Review of a minibinder against a streptococcal RNA pseudouridylate synthase

The surface covered by the binder was a patch of strands and an adjoining helix on an RNA pseudouridylate synthase from Streptococcus, possibly one domain of the enzyme. All structures and outcomes here were computed, and no binding was measured.

Target sequence: MKFQFIADEHVKVKTFLKKHEVSKGLLAKIKFRGGDIRVNGHPQNATYLLDIGDEVVIDIPPEEGFETLEAIDYPLDILFEDDHFLIINKPFGVASIPSVNHSNTIANFIKGYYVKQNYENQQVHIVTRLDRDTSGLMLFAKHGYAHARLDKQLQKRLLKSVIPP

Starting binder, 86 residues: MKEEFKKGFKKLLAFIPLIRKQIQEKYIKNGGDDEEEFEKKLEIADELQEEAKKAADSISSGSSYDSDFDKYLELLAKIIAVALNQ

This is the structural model for those sequences.
Amino acid sequence: MKFQFIADEHVKVKTFLKKHEVSKGLLAKIKFRGGDIRVNGHPQNATYLLDIGDEVVIDIPPEEGFETLEAIDYPLDILFEDDHFLIINKPFGVASIPSVNHSNTIANFIKGYYVKQNYENQQVHIVTRLDRDTSGLMLFAKHGYAHARLDKQLQKRLLKSVIPP
Amino acid sequence: MKEEFKKGFKKLLAFIPLIRKQIQEKYIKNGGDDEEEFEKKLEIADELQEEAKKAADSISSGSSYDSDFDKYLELLAKIIAVALNQ
């Protein structure tokens, strides 16, 4: 998945990307796990020195690591979905994540949905979670970068439902 | 890339009325308690609708991809905040 930036400083690519919530770990995945870094349409490394006005494009690879989370087919009440986020209306009496006392959870149903849609990223990123005996909005990021970017915005506004980085 | 954000802002424009309806339903189920808080939440939802419309209309006016993505994230976070602040 591609993201574009315009350089506003004379700094290295890696320094610039860190300011845009591209962590050291994410940068390593871009460099070594099938991603790409381009400056003005040309492949460049993370140490390349940017000029102001340079176009930086990163291609974030699909997430590796297969969750052991069982995919379960379930008719989710989806309120919002795009390439970055999924928002559902959680039903009462369903736990958000598996535990010793809970199976067939929202996380299982989200995984089932991702598998059914044949998404490249099938990792479940919970942004907000609810207790078993609570209904309402649950927010998911469809990839870790979207999670990191939205978390920053939510920390400014909510403080009580955001999962820390 | 700009085509994606036109679709994204249109999805926000469709999502805000659903949130507005949830705010209304909760007020009715609570027996009409906290009318002032309820009206403030509806006003915020209406302001977000206008902000999302302006953002969608302005995408082709030379804004950068990341500036548009930041605006999208900001709007989504505000919509979620009004919906969860109950």

The binder's first and third helices lay across target residues Leu79, Phe80, Phe85, Ile87, Leu150 and Leu154. Around this nonpolar patch were the target's first strand, an acidic loop at Asp82 and Asp83, and the basic Arg149 and Arg157. All mutations were in the binder, and each variant was made from and compared with the working design, the best so far.

The first variant had methionine in place of Ile19, histidine in place of Phe69, glutamate in place of Asp70 and glutamine in place of Ala77. It was far inferior by the score. No reliable complex was predicted. Phe69 had rested against target Phe3, His84 and Arg149, and Ala77 against Gln153, so a more polar ring or a crowded helix face may have been responsible.

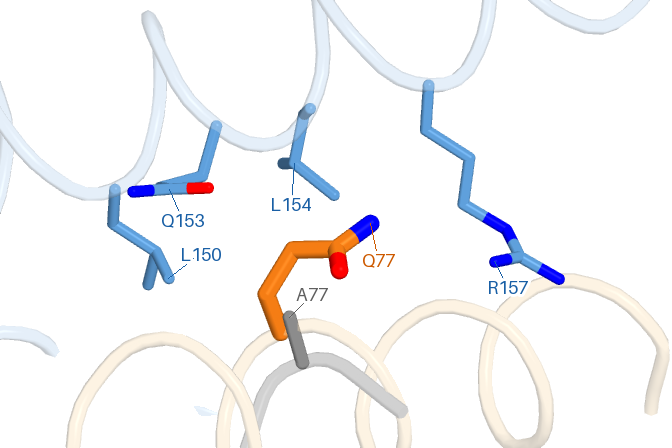
Glutamine in place of Ala77 near target Leu150, Gln153, Leu154 and Arg157, with the old side chain gray, the new one orange and target residues blue. These views use one predicted model apiece and draw its polar contacts as dashes; some don't hold up in repeat predictions, and the text doesn't count them.

Isoleucine in place of Glu4, tyrosine in place of Phe15, glycine in place of Asp66 and arginine in place of Glu74 gave a far inferior score. The binder's position became uncertain. The mutations removed the acidic partners of target Arg149 and Arg157 and added a hydroxyl to a ring that had lain among target Leu79, Phe80 and Ile87.

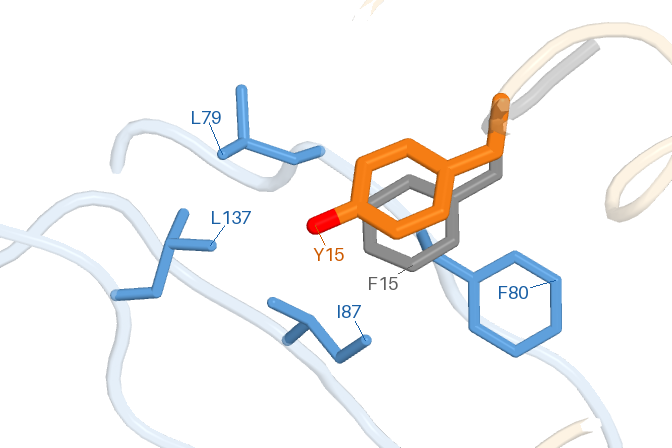
Tyrosine in place of Phe15, with target Leu79, Phe80, Ile87 and Leu137.

With alanine in place of Glu4, leucine in place of Gln22, asparagine in place of Tyr65 and isoleucine in place of Leu84, the score was about level, and the start was retained. Ala4 removed a like-charge pairing with target Asp83. Asn65 gave up tyrosine's contacts with target Lys2 and Phe3 but hydrogen-bonded to Gln4, so gains and losses may have cancelled.

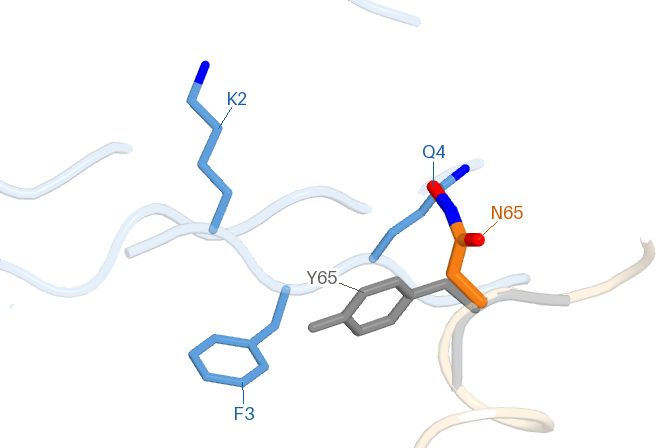
Asparagine in place of Tyr65, with target Lys2, Phe3 and Gln4.

Asparagine in place of Gly8, glutamine in place of Asp70 and methionine in place of Leu76 made a variant superior by the score, and it became the working design. Asn8 hydrogen-bonded to target Asp83, where glycine had made no lasting contact. Gln70 traded a salt bridge to target Arg149 for hydrogen bonds to Arg149 and Gln153. The flexible Met76 kept leucine's contacts with target Phe85 and Leu150 and also reached Phe80 and Leu139. Any of the three could have contributed.

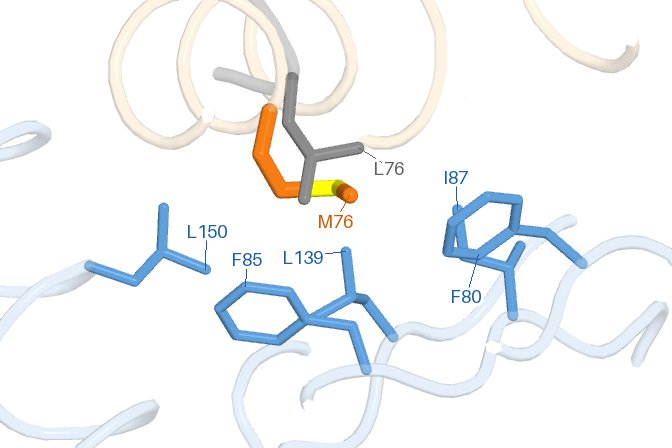
Methionine in place of Leu76, with target Phe80, Phe85, Ile87, Leu139 and Leu150.

The next variant carried alanine in place of Leu12, glutamate in place of Asp66 and histidine in place of Leu73, and proved far inferior. It had no dependable predicted placement. Leu12 had covered target Phe80, and Leu73 had met Phe85, Arg149 and Gln153, so shrinking one and making the other polar plausibly undermined the packing.

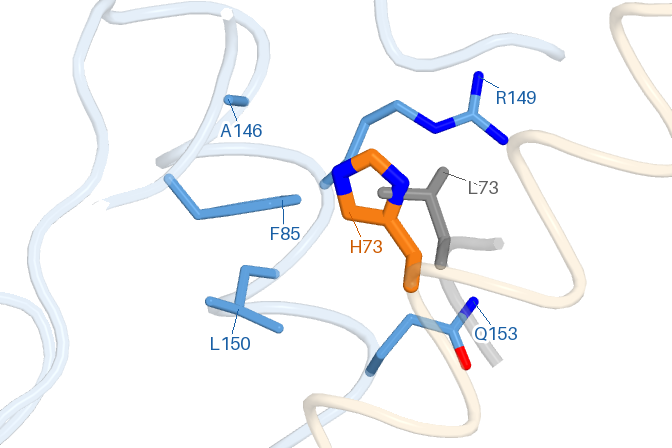
Histidine in place of Leu73, with target Phe85, Ala146, Arg149, Leu150 and Gln153.

Glutamine in place of Leu12, histidine in place of Phe69, tyrosine in place of Gln70 and glutamate in place of Lys78 also scored as far inferior. Again the complex was uncertain. Two nonpolar contact residues had turned polar, and the amide that bonded to target Arg149 and Gln153 was gone.

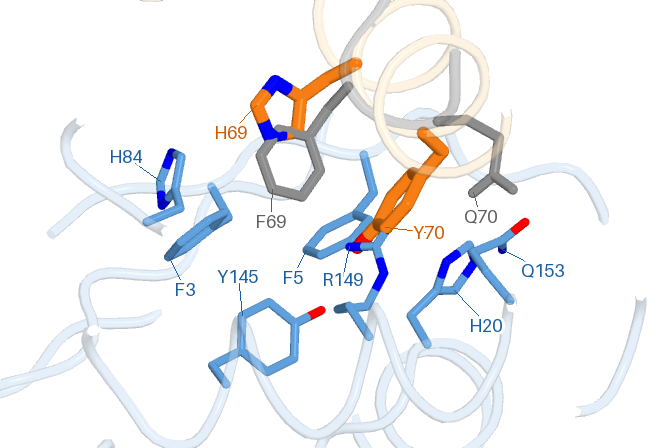
Tyrosine in place of Gln70 and histidine in place of Phe69, overlaid on the earlier design's pose, with target Phe3, His84, Arg149 and Gln153.

A variant with tyrosine in place of Leu12, glutamate in place of Asp66 and valine in place of Ile80 was inferior by the score. Tyr12 still touched target Phe80, and Glu66 gained a hydrogen bond to target His20 and a salt bridge to Arg149. The shorter Val80, however, kept only target Leu154 and lost Leu139 and Leu150, which may have outweighed the polar gains.

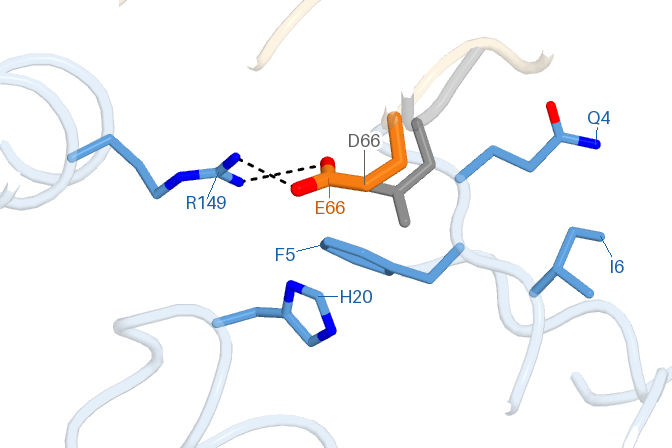
Glutamate in place of Asp66, with target Phe5, His20 and Arg149.

Glutamate in place of Lys7, methionine in place of Gln22, arginine in place of Lys40 and methionine in place of Lys78 produced a superior score, and all four were carried forward. Met22 settled against target Leu137, extending the nonpolar interface where glutamine had only grazed Leu79. Met78 removed a positive charge near target Arg157, while positions 7 and 40 had no lasting target contact. The individual contributions were not separated.

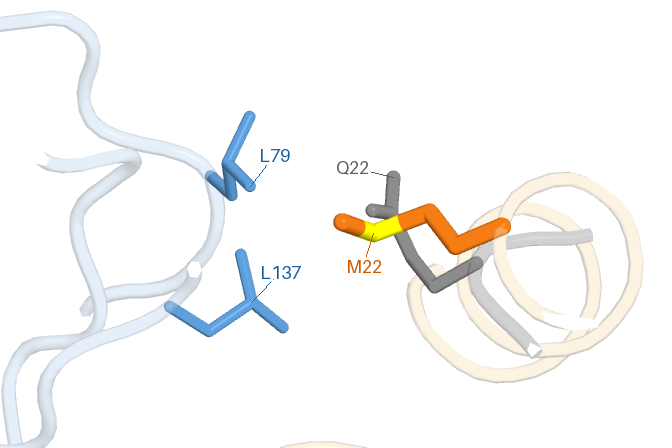
Methionine in place of Gln22, with target Leu79 and Leu137.

Valine in place of Gln49, aspartate in place of Tyr65, glutamate in place of Gln70 and methionine in place of Ile80 left the design far inferior. Asp65 lost target Phe3, but Glu70 formed salt bridges with target Arg149 and Lys156, and Met80 additionally reached Val127. These contacts did not explain so large a drop.

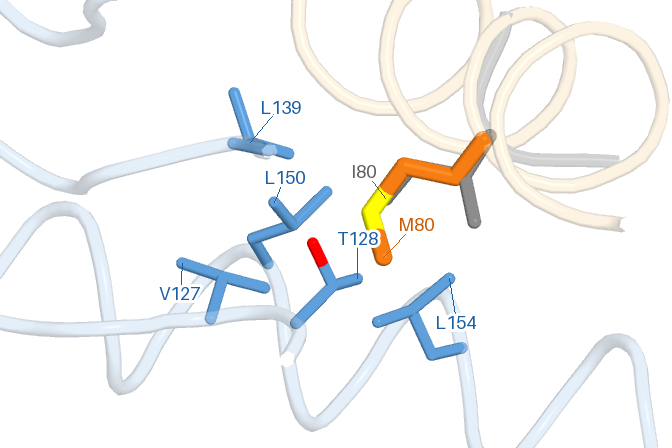
Methionine in place of Ile80, with target Val127, Leu139, Leu150 and Leu154.

With leucine in place of Phe15, valine in place of Tyr65 and phenylalanine in place of Met76, the result was far inferior by the score. Leu15 lost target Phe80 and Ile87, and Val65 only brushed Gln4. Phe76 added target Ile87, but apparently could not make up for the rings removed elsewhere.

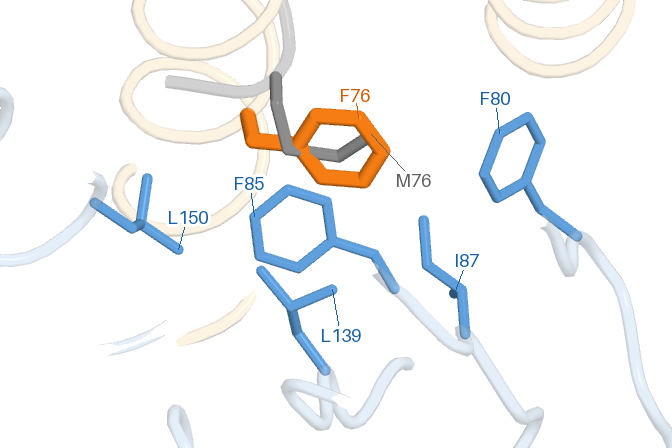
Phenylalanine in place of Met76, with target Phe80, Phe85, Ile87, Leu139 and Leu150.

Glutamate in place of Lys26, valine in place of Ser64 and asparagine in place of Leu84 formed a far inferior variant. Leu84 had nestled against target Thr128, Leu137, Met138 and Leu139, and asparagine held none of them. This seemed the likeliest cause, since the other two positions had little target contact, although the binder's Met1 also left the target's first strand.

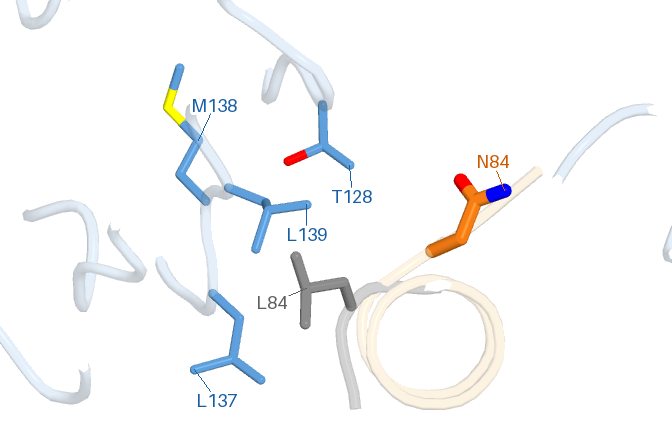
Asparagine in place of Leu84, with target Thr128, Leu137, Met138 and Leu139.

For leucine in place of Phe15, leucine in place of Gln70 and tyrosine in place of Leu73, the score was far inferior. Leu15 made only faint contact with its target pocket, and Leu70 could not hydrogen-bond to target Gln153. Tyr73 reached target Ala146 and Leu150, but its bulk may have disturbed the fit.

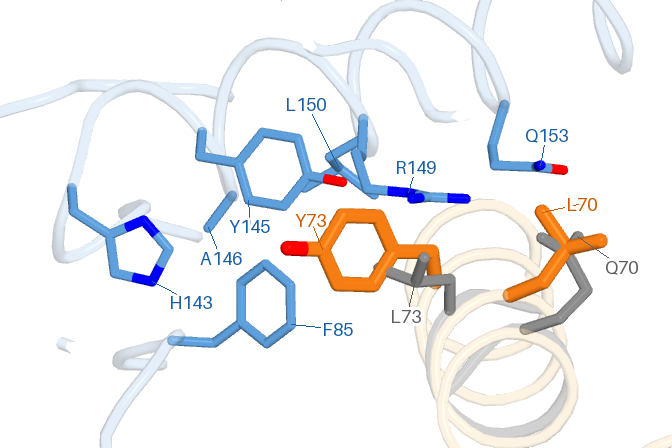
Tyrosine in place of Leu73 and leucine in place of Gln70, with target Phe85, Ala146, Arg149, Leu150 and Gln153.

Arginine in place of Lys11, methionine in place of Leu12 and serine in place of Glu74 left the score essentially unchanged, and were not adopted. Arg11 kept the hydrogen bond to the backbone of target Glu81, Met12 still covered target Phe80, and position 74 remained marginal. Similar chemistry appeared to do a similar job.

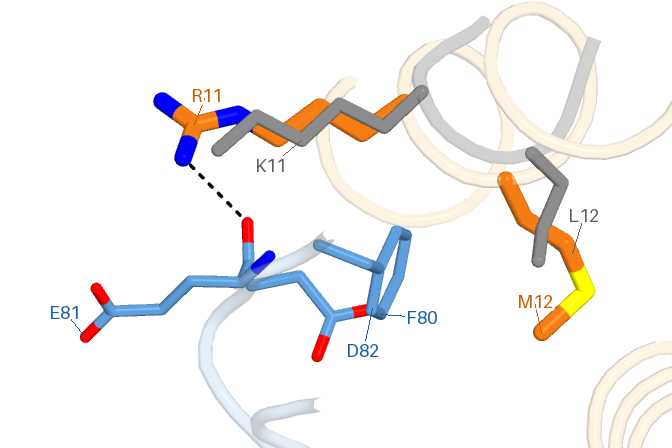
Arginine in place of Lys11 and methionine in place of Leu12, with target Phe80, Glu81 and Asp82.

A combination of isoleucine in place of Leu18, valine in place of Tyr65 and alanine in place of Leu73 was far inferior. Each mutation shed packing: Ile18 left target Leu79, Val65 left Phe3, and Ala73 no longer reached Phe85 or Gln153. The binder's Asn8 also lost its hydrogen bonds to the acidic loop.

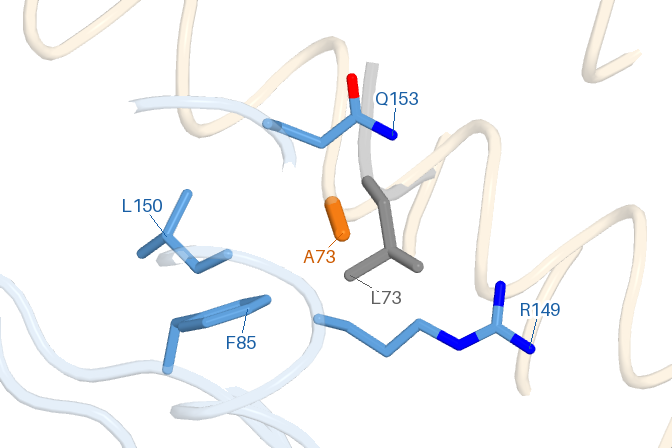
Alanine in place of Leu73, with target Phe85, Arg149, Leu150 and Gln153.

Glutamate in place of Gln70, glycine in place of Tyr72, phenylalanine in place of Met76 and glycine in place of Ala83 scored as far inferior. The binder shifted on the target. Tyr72 had hydrogen-bonded to target Asp82 and leaned on His84 and Phe85, and glycine did neither. The two glycines may also have loosened the helix, despite Glu70's salt bridge to target Arg149 and Phe76's added contact with Ile87.

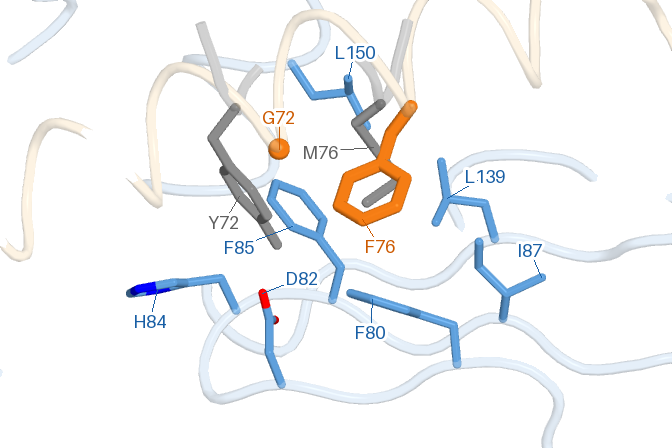
Phenylalanine in place of Met76 and glycine in place of Tyr72, with target Phe80, Asp82, His84, Phe85 and Ile87.

Leucine in place of Met1, leucine in place of Phe69, proline in place of Tyr72 and lysine in place of Ala77 were together far inferior by the score. No trustworthy complex emerged. Two contacting rings were removed, proline probably disrupted the third helix, and lysine brought positive charge near target Arg157.

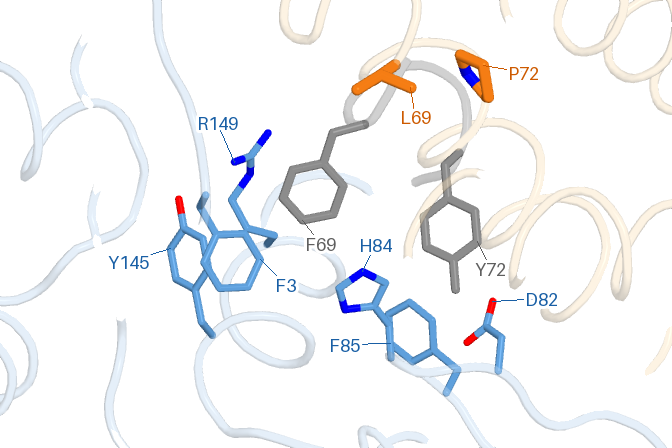
Proline in place of Tyr72 and leucine in place of Phe69, overlaid on the earlier design's pose, with target Phe3, Asp82, His84, Phe85 and Arg149.

With arginine in place of Lys11, isoleucine in place of Phe69, histidine in place of Gln70 and glutamine in place of Leu73, the variant was far inferior. Its placement was unresolved. Arg11 had been tolerated earlier, which pointed to the third-helix mutations facing target Phe3, Phe85, Arg149 and Gln153.

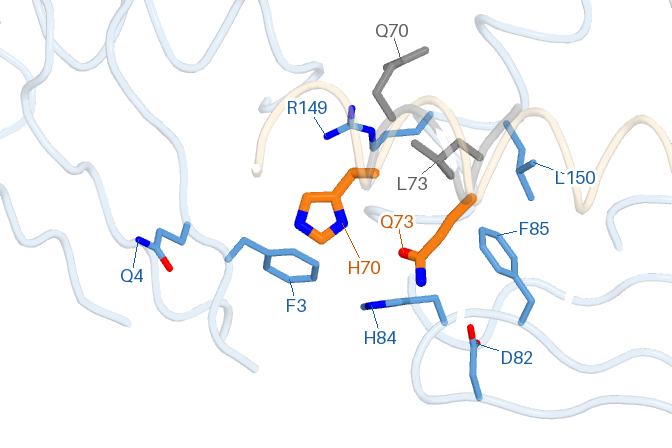
Glutamine in place of Leu73 and histidine in place of Gln70, with target Phe3, His84, Phe85, Arg149 and Leu150.

Tyrosine in place of Phe5, histidine in place of Phe69 and leucine in place of Gln86 yielded a far inferior score. Tyr5 gained a hydrogen bond to target His84, and Leu86 had no steady contact. His69 kept target Arg149 but lost Phe3, again suggesting that phenylalanine suited this site, though the binder's Asn8 lost its hydrogen bonds too.

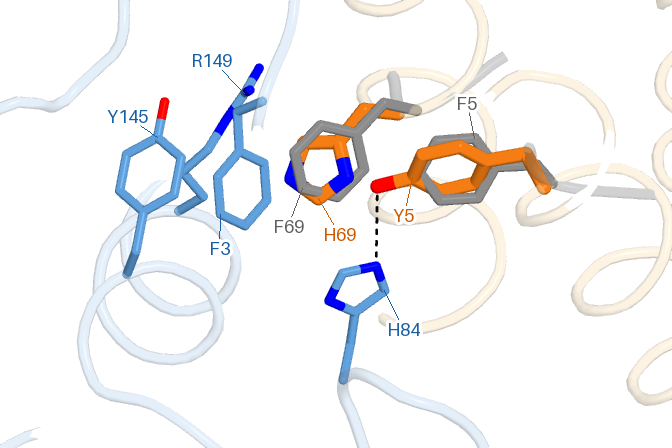
Histidine in place of Phe69 and tyrosine in place of Phe5, with target Phe3, His84, Tyr145 and Arg149.

The best design overall carried Glu7, Asn8, Met22, Arg40, Gln70, Met76 and Met78. It was far superior to the start by the score, and its interface was predicted with confidence.

Final binder: MKEEFKENFKKLLAFIPLIRKMIQEKYIKNGGDDEEEFERKLEIADELQEEAKKAADSISSGSSYDSDFQKYLELMAMIIAVALNQ

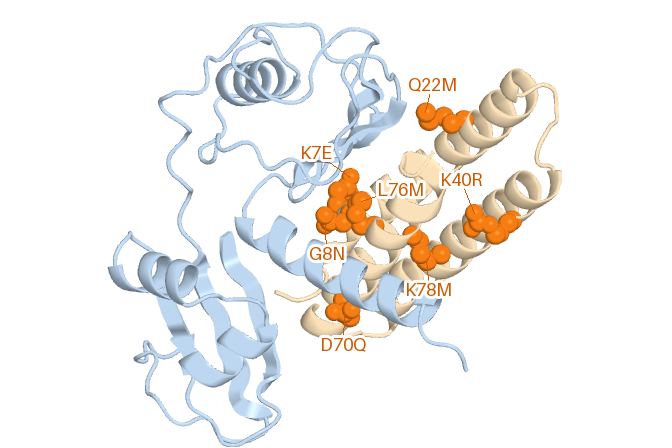
The final complex, with the target pale blue, the binder pale orange and side chains that differ from the start as orange spheres.

The predictions favored a continuous nonpolar face, although mutations always came in groups and each preference was therefore an inference. On the binder's third helix, that meant Phe69 against target Phe3 and Arg149, Tyr72 bridging target Asp82 and Phe85, and Leu73 on target Phe85. Flexible Met76, Ile80 and an aliphatic residue at 84 covered the patch around target Leu139. On the first helix, it meant leucine or methionine at 12 over target Phe80, Phe15 by target Leu79 and Ile87, and Met22 on target Leu137.

At the rim, the predictions favored neutral amides, with Asn8 at the target's acidic loop and Gln70 at target Gln153, along with lysine or arginine at 11 and tyrosine or possibly asparagine at 65. They disfavored replacing Phe15, Phe69 or Leu73, putting glycine or proline at 72, and making the nonpolar contacts smaller or more polar. Extra salt bridges to target Arg149 did not rescue variants that had given up packing.